# Editing a nanobody against a bacterial STAS domain-containing protein

The nanobody covers a surface of its target, a bacterial STAS domain-containing protein, made up of a β-strand, the helices beside it and their connecting loops. Aromatic and aliphatic side chains lie here among charged ones. All structures and binding effects described below are computed predictions, not experimental measurements.

Target sequence: MNIQLRSSAKGYRLSLAGEIGYAQVNELYQVAQQIAENPKPTTIEWENLHAIHYAGVQVLMALGKSLQNHNLPLRYKEPAPDLYAQLERYGLWQAMIES

Starting nanobody: QVQLVESGGGLVQAGGSLRLSCGASGTISDVPYMGWYRQASGKQRELVASIRIDRPGDYADSVKGRFTISRDNAKNTVYLQMNSLKPEDTAVYYCKAITSSKGYLVFYWGQGTQVTVSS

Predicted structure:
């Protein structure tokens, strides 16, 4: 399973694993909508993610802005080195940290 | 837990200068990113300047040549030197930091400091 959302008293854990290609972006968007509708502190656990389509990165950035509007914390588990290198190469890491 | 505290805002006449500071409180080990954002009344928050560890600062076009971002890594403090201020620089200025701790990247925002530039 590429996308798993868990809820607890401490907030959400959103696990991203494998590959989030174009076909998975709609599922990610729907999960992000669930979080936005009932906002809580959110942790993105993507240490097992190998690739993500740029539209998926845009969904994550939009989720971050939504949480910021509610003054709620957002955390990312540090990405695996290969994912980080991809994001950095295509300017997506810079876009994420600036959003 | 980390708290960001901005200081140095205030009222200044056009052509004047201000220096903003933003310090992180609490125990943190690494701060790969710090930045300044501003939000004028009725407008969206926009990036003003940012700095990543071991990289030169990046600037919005509207402030290049007038503003300088710098950081003190030992103090986890970021500064914004604002020279040649114009009325359009009037906004609430927010500090942002991204910390790296225990294998997590955590995004923090300050509460903001008002800068008002009178003509």

Numbering is sequential along each chain and follows no antibody scheme. Edited residues belong to the nanobody, and the partners they touch belong to the target. Each variant is made from and compared with the current lead, initially the starting nanobody.

## p.Tyr33Phe/p.Ser50Ala

Each edit removes a hydroxyl. Tyr33 in CDR1 rests against target Ile97 and Glu98, while Ser50 in CDR2 only grazes Gln94 and Glu98. The pair is predicted to diminish binding greatly and is dropped. No reliable pose emerges, which the original contacts do not explain, since neither hydroxyl makes a hydrogen bond to the target.

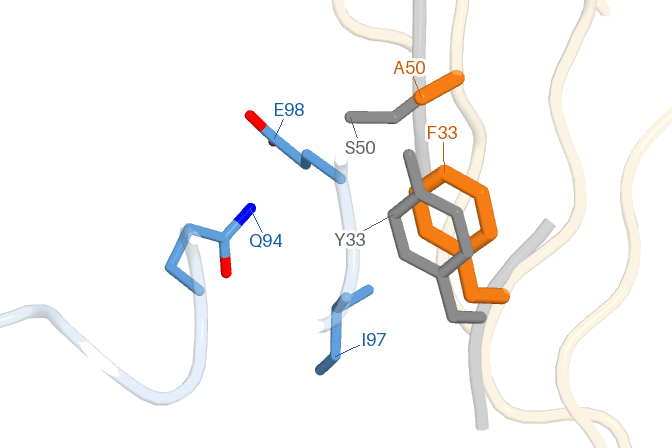
p.Tyr33Phe/p.Ser50Ala beside target Gln94, Ile97 and Glu98, with old side chains in gray, new ones in orange and target residues in blue. The close-ups each come from a single predicted structure, whose polar contacts are dashed; the discussion ignores those that don't recur across predictions.

## p.Leu105Gly/p.Phe107Val

In CDR3, Leu105 pairs its backbone with target Tyr76 and lies against Glu78 and Trp93, while Phe107 leans on Tyr76. Shrinking both is predicted to diminish binding severely, so the lead stands. The variant cannot be placed with confidence, probably because too much nonpolar surface is gone.

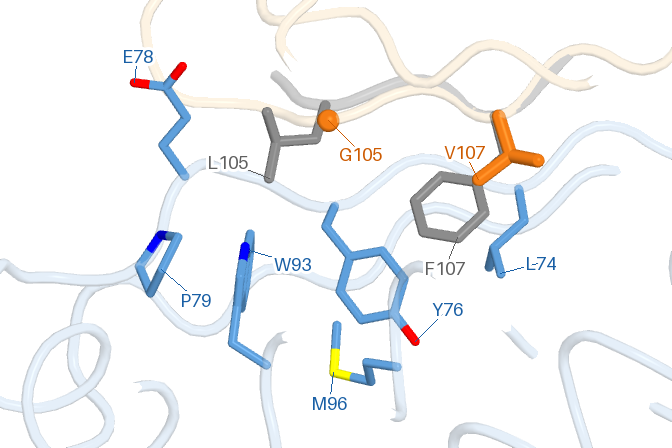
p.Leu105Gly/p.Phe107Val overlaid on the earlier pose, near target Tyr76, Glu78 and Trp93.

## p.Gly103Leu/p.Tyr104Asp

Gly103 in CDR3 shares a backbone hydrogen bond with target Glu78, and Tyr104 lies across Thr43, Arg75, Tyr76 and Lys77. Together the edits are predicted to boost binding, and this variant becomes the current lead.

Leu103 reaches Glu78, Pro79, Tyr84 and Trp93, while Asp104 forms a salt bridge with Arg75. The pose shifts: the nanobody's framework Arg45 hydrogen-bonds to target Gln68 and Asn71, and its Tyr94 meets Asn71. Nanobody Tyr33 loses its contacts, and Tyr37 its hydrogen bond to target Glu98. Added nonpolar burial and charge pairing may both contribute.

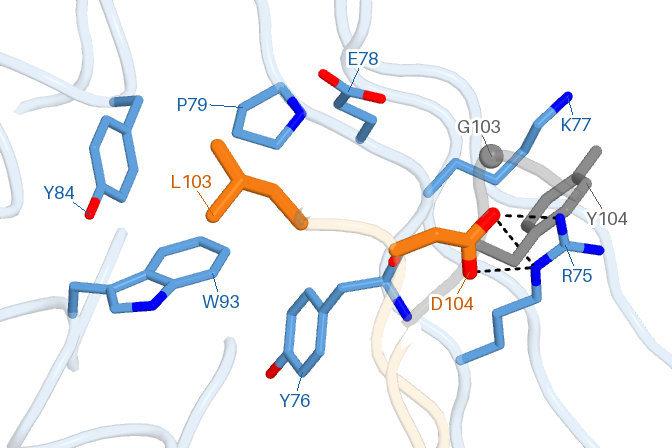
p.Gly103Leu/p.Tyr104Asp with target Arg75, Glu78, Pro79, Tyr84 and Trp93.

## p.Leu103Asp/p.Leu105Phe

Leu103 covers the patch around target Tyr84 and Trp93, and Leu105 now touches Trp93 and Ile97. This combination is predicted to diminish binding sharply and is not kept. Asp103 makes only a backbone hydrogen bond with Glu78, Phe105 loses Ile97, and the recently gained framework contacts disappear. A carboxylate seems ill suited to an aromatic patch, although the larger ring at 105 may share the blame.

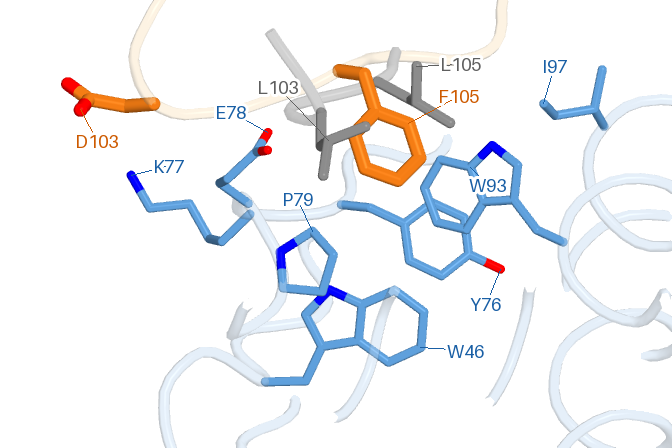
p.Leu103Asp/p.Leu105Phe with target Tyr76, Glu78, Trp93 and Ile97.

## p.Arg52Gln/p.Ile98Glu

In the current lead, Arg52 in CDR2 forms a salt bridge with target Glu98, and the nanobody's Ile98 in CDR3 touches target Ile97. The edits are predicted to diminish binding substantially, leaving the lead unchanged. Gln52 finds no stable partner, while the new glutamate still lies against Ile97. Both the lost ion pair and a charge beside a hydrophobic residue are plausible costs.

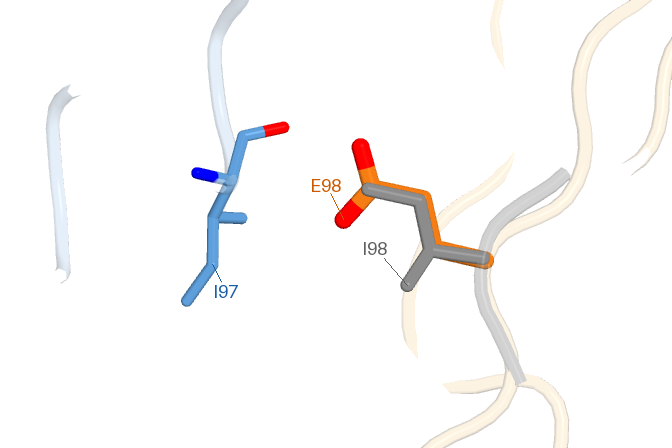
p.Ile98Glu beside target Ile97.

## p.Leu105Asp

Leu105 contacts target Trp93 and Ile97 while its backbone bonds to Tyr76. Aspartate here is predicted to diminish binding drastically and is discarded. No dependable pose remains. This isolated edit suggests that the site cannot compensate a charged group for the water it must shed.

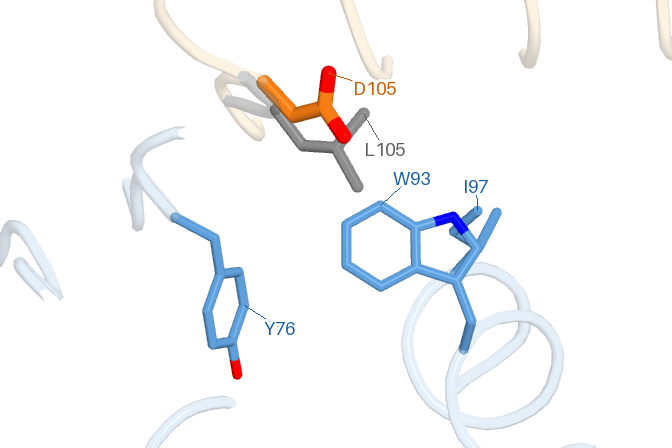
p.Leu105Asp overlaid on the earlier pose, near target Tyr76, Trp93 and Ile97.

## p.Tyr33Lys

Tyr33 has had no lasting target contact since the pose shifted. Its replacement with lysine is predicted to boost binding, giving a new current lead. Lys33 forms a salt bridge with target Glu98, which nanobody Arg52 also engages. The gain probably comes from exchanging an idle ring for a flexible, complementary charge.

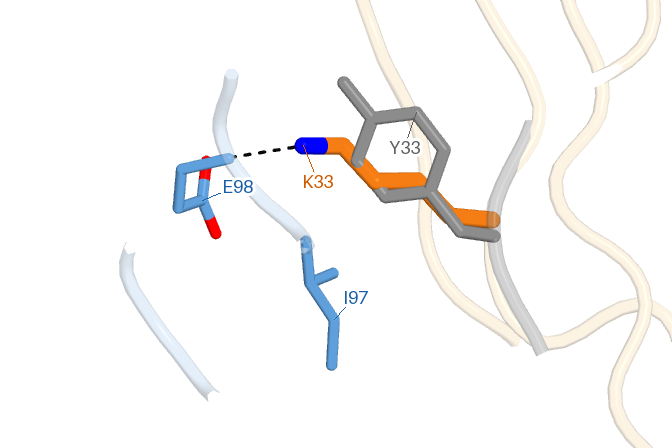
p.Tyr33Lys beside target Ile97 and Glu98.

## p.Lys33Tyr/p.Leu103Phe

Lys33 pairs with target Glu98, and Leu103 sits against Tyr84 and Trp93. Aromatic residues at both positions are predicted to diminish binding strongly, and neither is retained. The complex has no convincing pose. Because the previous lead held its pose with Tyr33, the phenylalanine is implicated, perhaps being too bulky or rigid for this patch.

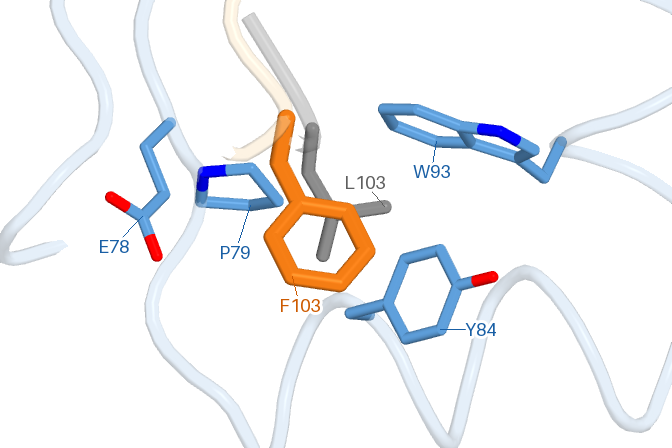
p.Leu103Phe with target Glu78, Pro79, Tyr84 and Trp93.

## p.Val106Ile/p.Phe107Arg

Val106 in CDR3 rests on target Arg75. Phe107 pairs its backbone with Leu74 and sets its ring against Tyr76 and Ile97. The variant is predicted to diminish binding and is set aside.

Ile106 keeps its Arg75 contact. Arg107 stays paired with Leu74 but leaves Tyr76 and Ile97, hydrogen-bonding to the backbone of Gly64 and Ser99. Nanobody Lys96 loses its own bond to Ser99, and nanobody Ile98 loses target Ile97, so the long arginine may displace more than it adds.

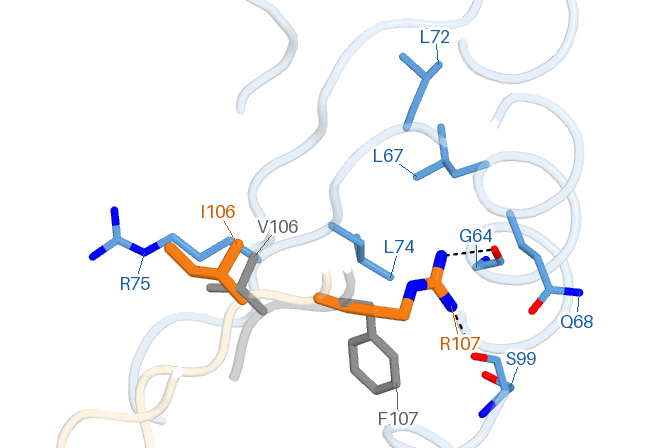
p.Val106Ile/p.Phe107Arg with target Gly64, Leu74, Arg75 and Ser99.

## p.Leu105Asp/p.Tyr108Ala

Leu105 lies against target Trp93 and Ile97, and Tyr108 in CDR3 against Pro73. These edits are predicted to diminish binding heavily, so the current lead remains. The pose cannot be resolved, as with Asp105 alone, which leaves the effect of Ala108 unknown.

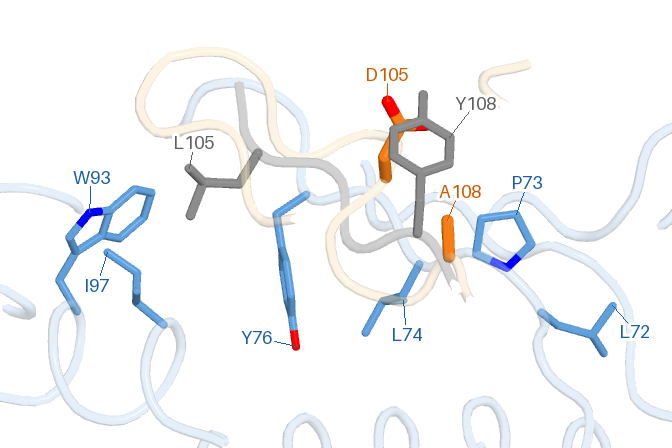
p.Leu105Asp/p.Tyr108Ala overlaid on the earlier pose, near target Pro73, Tyr76, Trp93 and Ile97.

## p.Ile98Val/p.Phe107His

The nanobody's Ile98 touches target Ile97, as does Phe107, which also meets Tyr76 and pairs with Leu74. The two smaller side chains are predicted to boost binding, and both pass into the current lead.

Val98 preserves the Ile97 contact. His107 keeps the Leu74 pairing and adds a hydrogen bond to the backbone of Met96. Nanobody Leu105 also reaches Met96, and Lys33 settles against target Glu98. A compact polar ring may suit this exposed backbone, though the two edits cannot be credited separately.

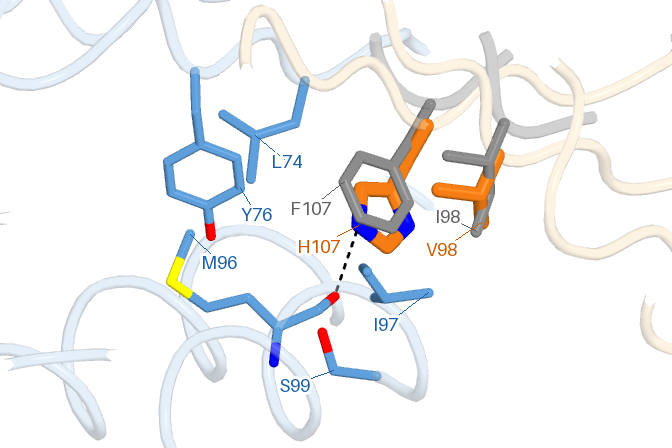
p.Ile98Val/p.Phe107His with target Leu74, Tyr76, Met96 and Ile97.

## p.Tyr108Met

Tyr108 rests on target Pro73. Methionine is predicted to leave binding essentially unchanged, and the lead keeps its tyrosine. Met108 merely brushes Pro73, suggesting that this contact contributes little.

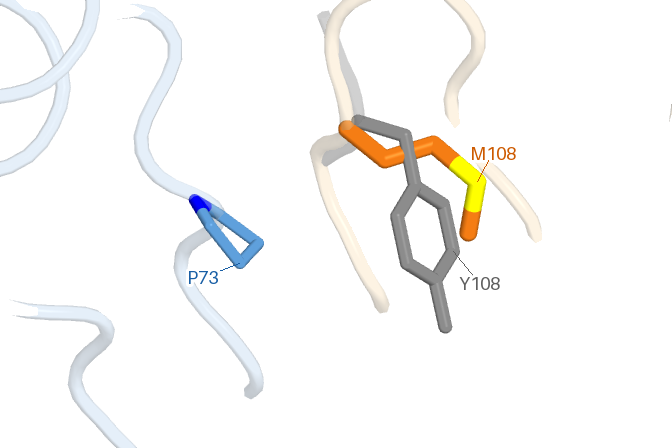
p.Tyr108Met beside target Pro73.

## p.Leu105Phe/p.Val106Leu

Leu105 now nestles among target Tyr76, Trp93, Met96 and Ile97, while Val106 touches Arg75. Enlarging both is predicted to diminish binding considerably, and the variant is abandoned. Leu106 still meets Arg75, but Phe105 loses side-chain contact with Tyr76 and Met96, and nanobody Val98 parts from Ile97. The ring probably fits this hollow poorly, although neither variant containing it tests it alone.

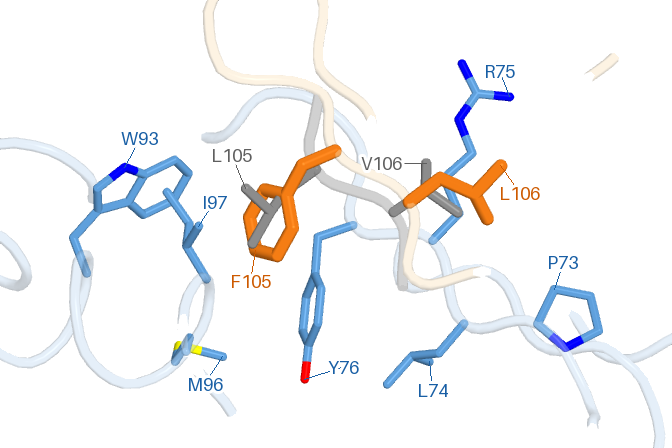
p.Leu105Phe/p.Val106Leu with target Arg75, Tyr76, Trp93, Met96 and Ile97.

## p.Lys33Arg/p.Asp104Glu

Lys33 holds target Glu98 through a salt bridge, packing and a hydrogen bond to its backbone, while Asp104 pairs with Arg75. These charge-preserving edits are predicted to have little effect on binding, so the lead stays. Arg33 lies against Ile97 and Glu98 without the salt bridge, whereas Glu104 bridges to both Arg75 and Lys77. A loss at one site may offset a gain at the other.

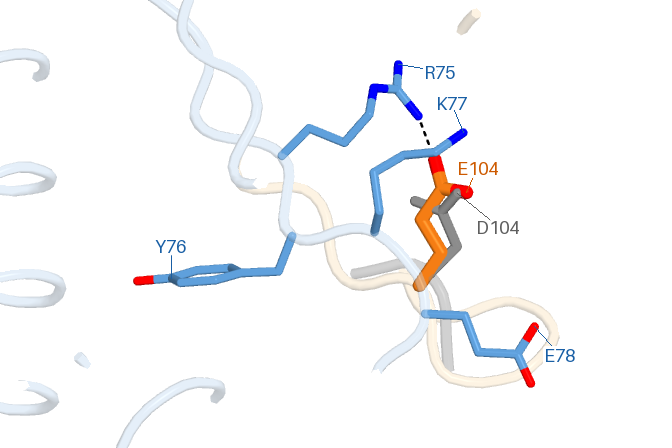
p.Asp104Glu with target Arg75 and Lys77.

## p.Lys102Arg/p.Val106Glu

Lys102 in CDR3 scarcely reaches target Glu78, and Val106 lies against Arg75. The pair is predicted to diminish binding and is not adopted. Arg102 gains a salt bridge with Glu78, while Glu106 touches Arg75 without forming one. These contacts do not explain the decline, though valine's greater preference for strand geometry could matter.

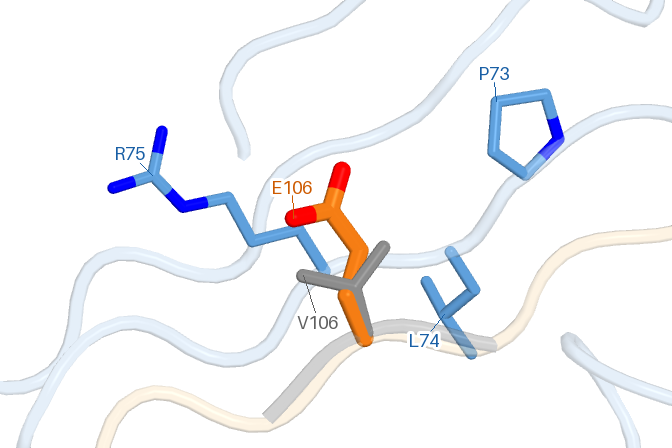
p.Val106Glu with target Pro73, Leu74 and Arg75.

## p.Lys33Thr/p.Asp104Gly

Lys33 and Asp104 form salt bridges with target Glu98 and Arg75, respectively. Removing both charges is predicted to diminish binding steeply, and the current lead is retained. No credible pose is found. The ion pairs may help to orient the nanobody, and glycine may also loosen CDR3.

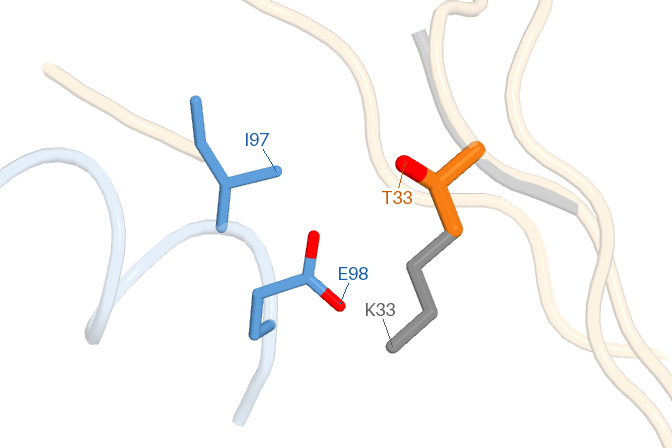
p.Lys33Thr overlaid on the earlier pose, near target Ile97 and Glu98.

## p.Leu105Gln

Leu105 fills the hollow formed by target Tyr76, Trp93, Met96 and Ile97. Glutamine, similar in size but polar, is predicted to diminish binding greatly and is not carried forward. Gln105 keeps the backbone bond to Tyr76, but its side chain touches only Ile97. Nanobody His107 loses its bond to Met96, and Val98 its Ile97 contact. Even a neutral polar group apparently cannot replace leucine here.

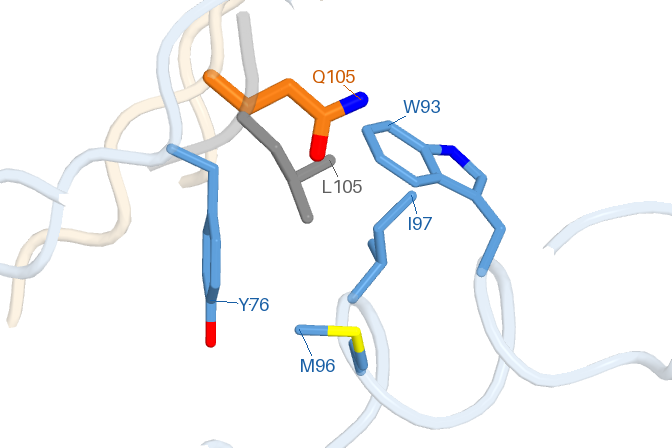
p.Leu105Gln with target Tyr76, Trp93, Met96 and Ile97.

## p.Leu103Glu/p.His107Met

Leu103 contacts target Tyr84 and Trp93, while His107 hydrogen-bonds to the backbone of Leu74 and Met96. The edits are predicted to diminish binding severely, and the lead is unchanged. No trustworthy pose results. Glutamate would bring charge to an aromatic patch and methionine cannot reproduce histidine's side-chain hydrogen bond, so either could be responsible.

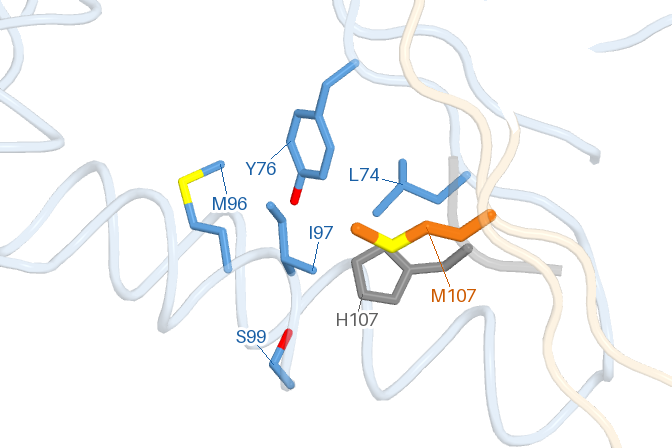
p.His107Met with target Leu74, Tyr76, Met96 and Ile97.

## The final design

The best design overall carries p.Tyr33Lys/p.Ile98Val/p.Gly103Leu/p.Tyr104Asp/p.Phe107His. Together these edits are predicted to boost binding greatly over the starting nanobody, and the interface is modelled with confidence.

Final nanobody: QVQLVESGGGLVQAGGSLRLSCGASGTISDVPKMGWYRQASGKQRELVASIRIDRPGDYADSVKGRFTISRDNAKNTVYLQMNSLKPEDTAVYYCKAVTSSKLDLVHYWGQGTQVTVSS

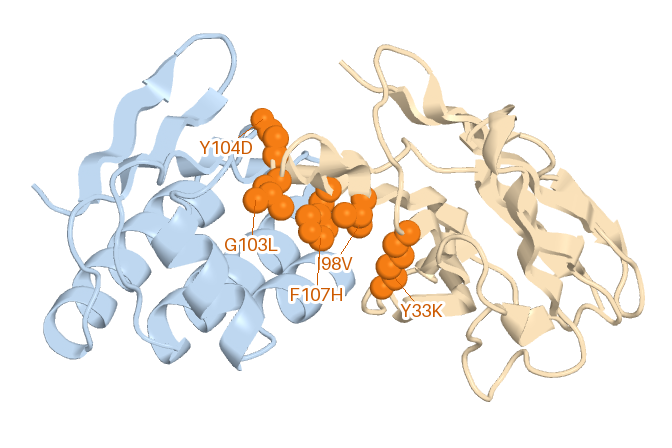
The whole final complex, with the target in pale blue, the nanobody in pale orange and side chains that differ from the start as orange spheres.

## What this target wants from a binder

The predictions favor a CDR3 that runs along the target's strand, with the backbone of positions 105 and 107 bonded to Tyr76 and Leu74. The clearest preference is for leucine at 105, among target Tyr76, Trp93, Met96 and Ile97. Leucine at 103 against Tyr84 and Trp93, valine at 98 against Ile97 and valine at 106 against Arg75 extend the packing, while histidine at 107 bonds to the Met96 backbone.

Around this core, the favored designs offer complementary charges: Lys33 and Arg52 toward target Glu98, and an acidic residue at 104 toward Arg75. The framework's Arg45, Tyr94 and Trp109 cover the edge at target Gln68 and Asn71, and position 108 tolerates tyrosine or methionine.

The predictions disfavor polar or charged side chains at 105 and phenylalanine at 103. On the weaker evidence of paired edits, they also argue against glycine or phenylalanine at 105, acids at 98, 103 or 106, arginine at 107, and removing the charges that face target Glu98 and Arg75.